# Side-chain swaps in a minibinder against a fungal methyltransferase domain

The target was the histidine-specific methyltransferase SAM-dependent domain-containing protein of Fusarium oxysporum.

Target sequence: MDMPGEKVGISCSSTLTNFEPEKVLQILRDWSQVVDRLILGQHEPMREKELESSYHTPEFTEFMRGGWDKANELLGWKEFDDTRWTLKCKTTASPQCHKFHCTPLAQPRTEFSWFACYKYTMSEFQRIIQSSGWSVSKCYRDEKTRMSMYNIIPAQKTDAGSLEGTPLARHV

Starting binder: MEEILEELLEELLEEVLRRYPGSDREDKIEAIMRELLFFYKGFPPSFFDRFSVTFVADLHKGRWHIFADYSS

Computed backbone of the complex, before any changes:
Amino acid sequence: MDMPGEKVGISCSSTLTNFEPEKVLQILRDWSQVVDRLILGQHEPMREKELESSYHTPEFTEFMRGGWDKANELLGWKEFDDTRWTLKCKTTASPQCHKFHCTPLAQPRTEFSWFACYKYTMSEFQRIIQSSGWSVSKCYRDEKTRMSMYNIIPAQKTDAGSLEGTPLARHV
Amino acid sequence: MEEILEELLEELLEEVLRRYPGSDREDKIEAIMRELLFFYKGFPPSFFDRFSVTFVADLHKGRWHIFADYSS
Repeated sequence: MDMPGEKVGISCSSTLTNFEPEKVLQILRDWSQVVDRLILGQHEPMREKELESSYHTPEFTEFMRGGWDKANELLGWKEFDDTRWTLKCKTTASPQCHKFHCTPLAQPRTEFSWFACYKYTMSEFQRIIQSSGWSVSKCYRDEKTRMSMYNIIPAQKTDAGSLEGTPLARHV
Repeated sequence: MEEILEELLEELLEEVLRRYPGSDREDKIEAIMRELLFFYKGFPPSFFDRFSVTFVADLHKGRWHIFADYSS
């Protein structure tokens, strides 16, 4: 029997914001072959104090340590713990990324990438969406938290329209 | 964690159907977006980095049918 609806992907996590722009674009293109619509949540860039208060809580620290526990399980011995390793972070810009690194105490100049949290501006994220063959049907933004929900649908290519013809530039 | 999120999403989707029975599909999708945004506002941004899940939902015979995708 024909199904009477459309398939809607609903992201309940920051699945896309753990990746750089080129990877996000690839993931969106892959989803375009599976669903007819995506509903995505994305948090905009944060001030340094907001990053600290959000990503350096006991809850997030426990999550990061849970990753060490899983790695130890896969190794079959307890390699990662506070006696041998430390977890550090730094923030890069354009796009903003709060990056976590593991550093062995025995080799303090060595850093291994562990986890990354990208925060794209609305303009950056909309540009990635458009480049992937999707278009933004509607966006709801919470001004207090700067969290946005995007409703995206396949881009229309009929009537000689160009995907490059109308930028989603912000102000000015 | 994914199972708990799936149950919460199922409850959210059913509540939208219950609350907006006469609305069309686009209005239901907008209601889902508003409810999700309201849910997200109750947590710090880092909460949503602690798991990686996207659900596929389809409205079939008056009910949403969810498929879970556990991507890393």

All structures were modelled, and the effects on binding were predicted from those models rather than measured.

## 1. R50H and F51Y

In the starting binder, Arg50 in helix 3 lay against target Phe60 and Phe63, and loop residue Phe51 against target Ser13. The mutant ranked far worse. His50 reached only Phe63, and Tyr51 kept just a backbone hydrogen bond to Ser13. Histidine may be too short to cover both aromatic rings.

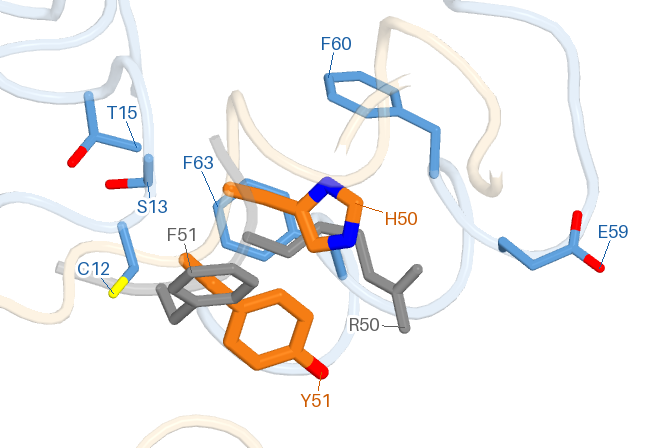
R50H and F51Y near target Ser13, Phe60 and Phe63, with old side chains gray, new ones orange and target residues blue. Dashes in these pictures mark polar contacts in a single prediction; the description keeps to bonds found in a majority of the models.

## 2. E30D and P45A

Glu30 in helix 2 formed a salt bridge with target Lys138 and a hydrogen bond with Tyr140, while Pro45 in helix 3 touched target His43 and Met46. The mutant was predicted to bind more tightly, and both swaps were carried forward. Asp30 kept the salt bridge. Ala45 preserved proline's contacts and added a backbone hydrogen bond to target Ser54, perhaps because removing the ring freed the backbone.

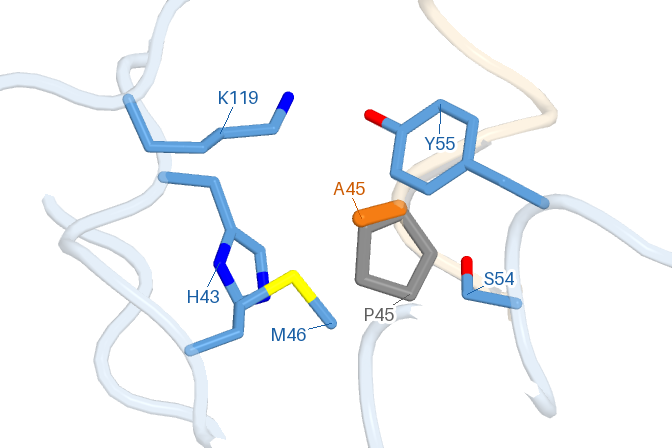
P45A beside target His43, Met46 and Ser54.

## 3. I29E and Y40T

In helix 2, Ile29 rested on target Arg37 and Ile39. Tyr40 contacted target Cys12, Met147 and Met149 and hydrogen-bonded to the Ser11 backbone. A weaker binder was expected. Glu29 bonded to Arg37 and target Asn151, but binder Glu26 lost its own Arg37 salt bridge, and Thr40 touched only Met147. An exchanged salt bridge probably could not offset the missing ring.

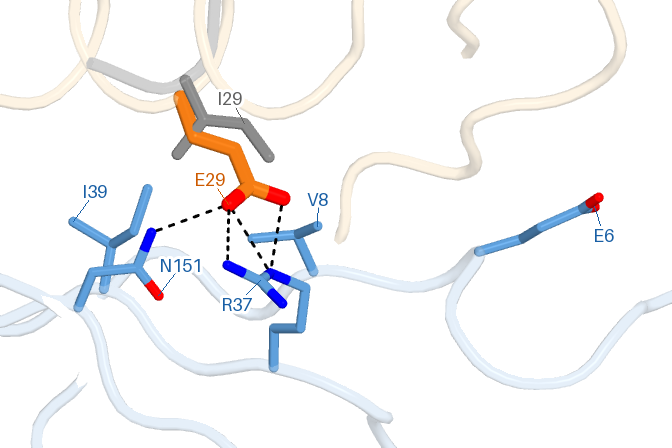
I29E with target Arg37, Ile39 and Asn151.

## 4. K41L and A57S

Lys41 in helix 2 paired with target Asp142, and Ala57 in strand 1 bonded backbone to backbone with target Val8. By the model, this mutant was far less likely to bind. It could not be placed reliably on the target, so whether the lost charge or the more polar strand mattered was unresolved.

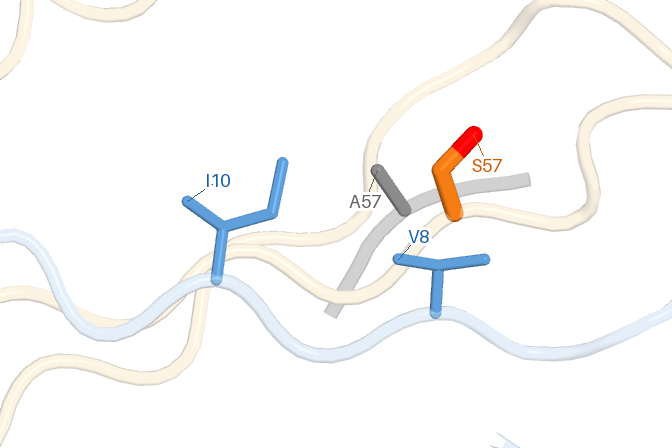
A57S near target Val8 and Ile10.

## 5. L9S and D49S

Leu9 in helix 1 touched target Ile10. Asp49 in helix 3 hydrogen-bonded to target Thr17 and Tyr55, contacted Phe115 and Cys117, and paired with Lys119. The pair ranked worse. Ser9 made no lasting contact, and Ser49 retained Tyr55 but lost the salt bridge. Reduced nonpolar contact and lost charge pairing were both plausible causes.

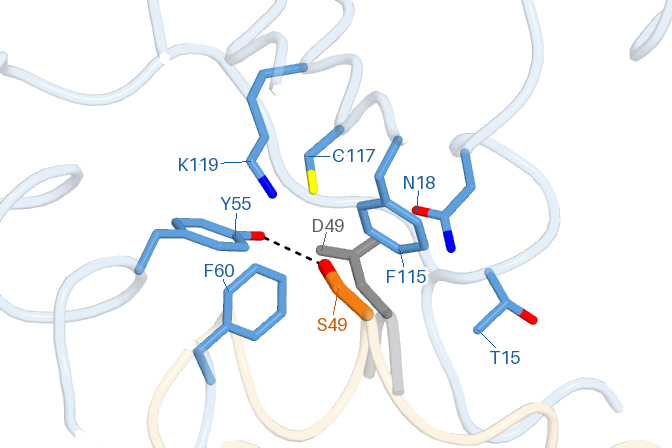
D49S among target Asn18, Tyr55, Phe115 and Lys119.

## 6. T54V and V56P

In strand 1, Thr54 lay along target Gly9, Ile10, Ser11 and Trp31, and Val56 met target Trp31 and Val35. Predicted binding was much weaker, and no dependable binding arrangement emerged. Proline lacks an amide hydrogen and fits poorly within strands, so it may have disrupted the pairing with the target.

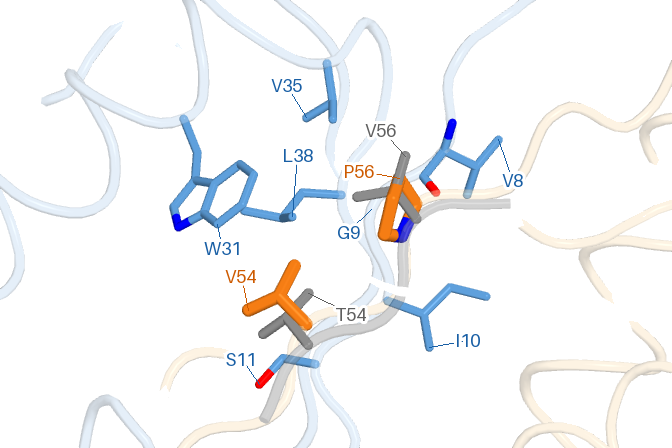
T54V and V56P near target Ile10, Trp31 and Val35.

## 7. D30Y and F55A

Asp30 held the salt bridge to target Lys138. Phe55 in strand 1 covered target Cys12 and paired with the Ile10 backbone. The mutant ranked far below the best design so far. Tyr30 touched only target Tyr140, and Ala55 kept only the backbone pairing, suggesting that the charge, the ring or both had mattered.

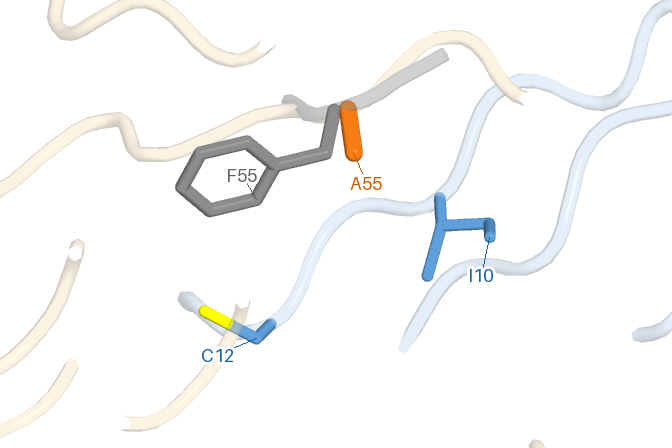
F55A beside target Ile10 and Cys12.

## 8. S46D and S52Y

Ser46 in helix 3 hydrogen-bonded with target Ser54 and contacted Tyr55 and Phe60, whereas loop residue Ser52 only grazed target Ser13 and Thr15. The result was expected to be a much weaker binder. Tyr52 settled against Thr15, but Asp46 lost the Ser54 bonds and the Phe60 contact. A carboxylate, unlike a hydroxyl, cannot ordinarily donate a hydrogen bond, which may explain the loss.

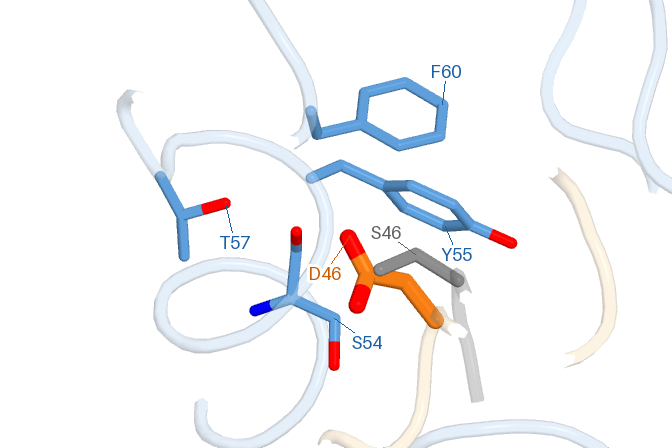
S46D with target Ser54, Tyr55 and Phe60.

## 9. V53I and H60D

In strand 1, the Val53 backbone bonded to target Cys12 and Ser13, while His60 brushed target Asp2, Met3 and Pro4. The ranking was essentially unchanged, and neither swap was kept. Ile53 retained the Cys12 bond but not the Ser13 bond. Asp60 remained peripheral, so little was probably at stake there.

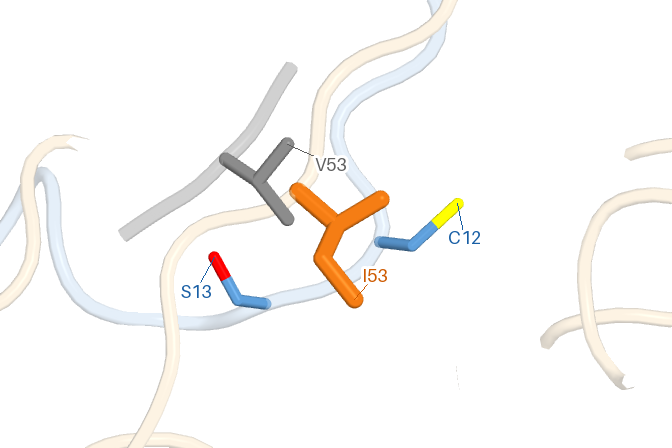
V53I next to target Cys12 and Ser13.

## 10. L9H and L37I

Leu9 contacted target Ile10, and Leu37 in helix 2 spanned target Tyr140, Arg141, Asp142, Met147 and Met149. This mutant was predicted to bind far more weakly. His9 had no stable partner. Ile37 kept Tyr140 and Met149 and reached target Val172 but lost the rest. Isoleucine's earlier branching may fit this surface poorly, although a polar residue at position 9 could also have contributed.

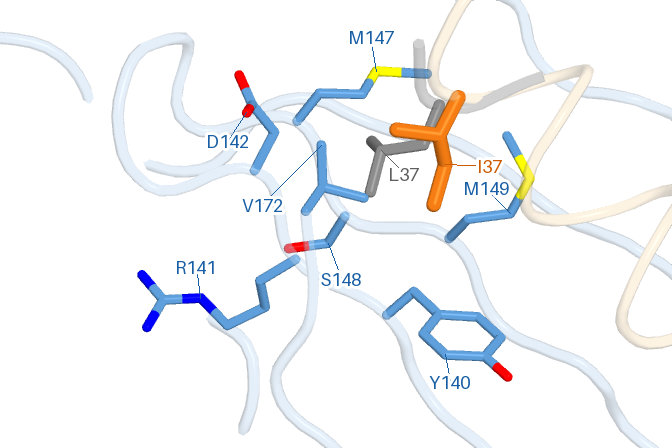
L37I near target Tyr140, Met147, Met149 and Val172.

## 11. V53I and V56E

Val53 bonded to target Cys12 and Ser13, and Val56 sat against target Trp31 and Val35. The model made binding less likely. Ile53 leaned on Cys12, whereas Glu56 left Trp31 and only skimmed its neighbours. Since V53I had appeared tolerated in mutant 9, a charge on this nonpolar patch was the likelier cause.

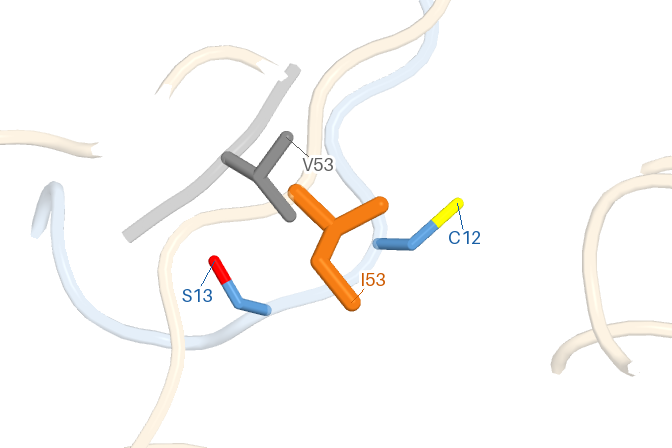
V53I with target Cys12 and Ser13.

## 12. D58E and L59D

In strand 1, Asp58 touched target Gly5 and hydrogen-bonded to the Glu6 backbone, while Leu59 had no consistent partner. The mutant was expected to be a stronger binder and became the best design so far. Glu58 lay against target Lys7, and Asp59 bonded backbone to backbone with Glu6. Longer strand pairing may have helped, though neither swap was tested alone.

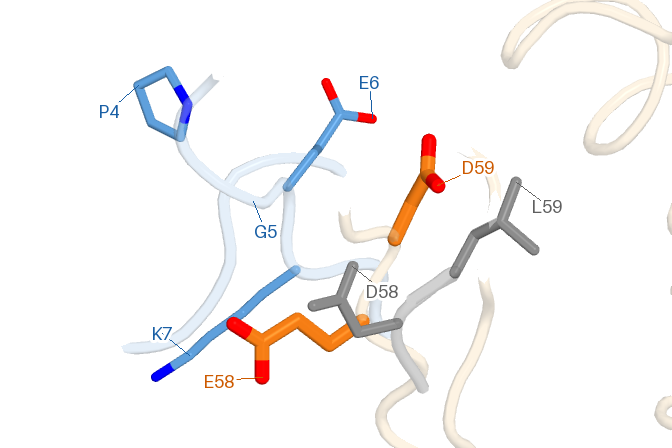
D58E and L59D along target Gly5, Glu6 and Lys7.

## 13. D30N and V53L

Asp30 bonded to target Lys138 and Tyr140, and Val53 engaged target Cys12 and Ser13. Together the swaps ranked worse. Asn30 still touched both partners but formed neither bond, and Leu53 kept only the Cys12 backbone pairing. As with D30Y, losing the negative charge was a plausible cost, and leucine also favors strands less than valine does.

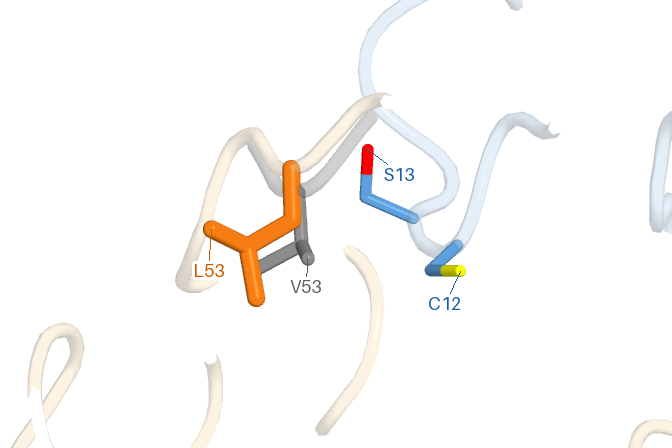
V53L beside target Cys12 and Ser13.

## 14. I29L and A57I

Ile29 contacted target Arg37 and Ile39, and Ala57 paired with the target Val8 backbone. Predicted binding was about the same, and the swaps were dropped. Both residues kept their contacts and added side-chain contact with Val8, with Ile57 also reaching target Ile10. The contacts did not explain why this extra packing brought no gain.

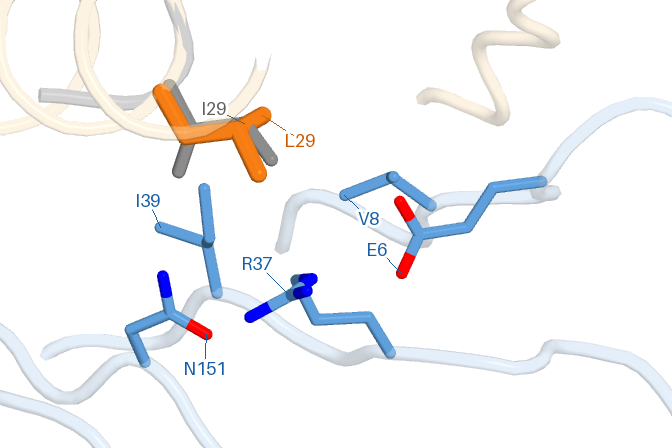
I29L near target Val8, Arg37 and Ile39.

## 15. L9F and F51Y

Leu9 now touched target Cys12, and the Phe51 backbone bonded to target Ser13. The mutant ranked level with the best design so far and was not retained. Phe9 and Tyr51 preserved these contacts. The apparent tolerance of Tyr51 pointed to R50H as the main liability in mutant 1, although the backgrounds differed.

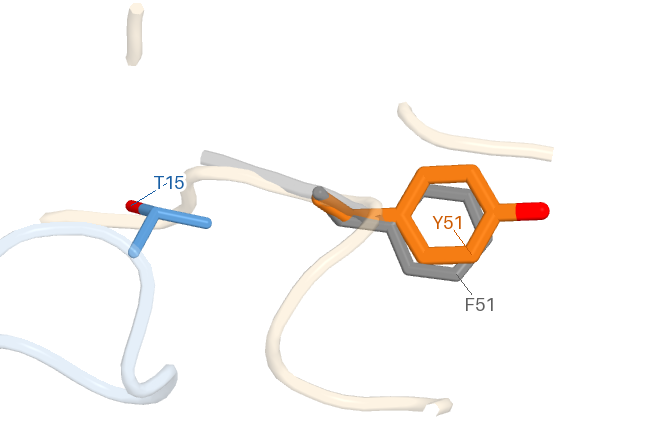
F51Y near target Thr15.

## Final design and target preferences

The best design overall was mutant 12, which carried E30D, P45A, D58E and L59D and ranked better than the start.

Final binder: MEEILEELLEELLEEVLRRYPGSDREDKIDAIMRELLFFYKGFPASFFDRFSVTFVAEDHKGRWHIFADYSS

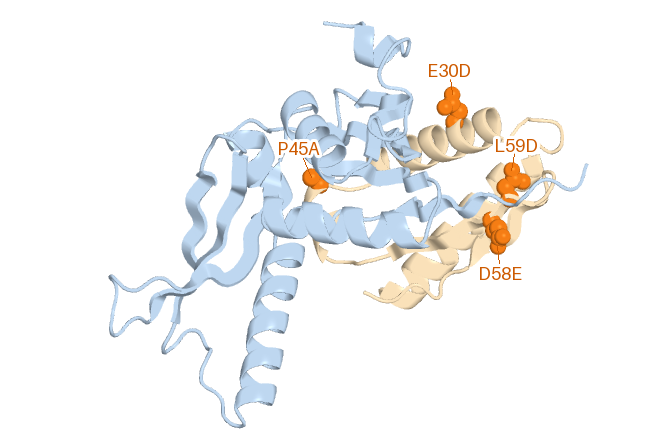
The final complex, with the target pale blue, the binder pale orange and side chains that differ from the start as orange spheres.

Because swaps came in pairs, preferences at single positions were inferences. The predictions favored an unbroken strand 1, with binder residues 53, 55, 57 and 59 pairing along target Cys12, Ile10, Val8 and Glu6. Valine or isoleucine suited position 53, phenylalanine 55, valine 56 and a nonpolar residue 57, followed by the acidic pair Glu58 and Asp59.

In helix 2, they favored an aliphatic residue at 29 and aspartate at 30, opposite target Lys138. Met33 (never varied), Leu37 and Tyr40 covered the surface around target Tyr140, Met147 and Met149. In helix 3, the preferred set was Ala45 and Ser46 against target Ser54, Asp49 against Tyr55, and the long Arg50 across Phe60 and Phe63.

The predictions argued against proline or charge at binder position 56, polar residues at 9, loss of the acid at 30 or 49, an acid at 46, isoleucine at 37, and shorter side chains at 40, 50 or 55.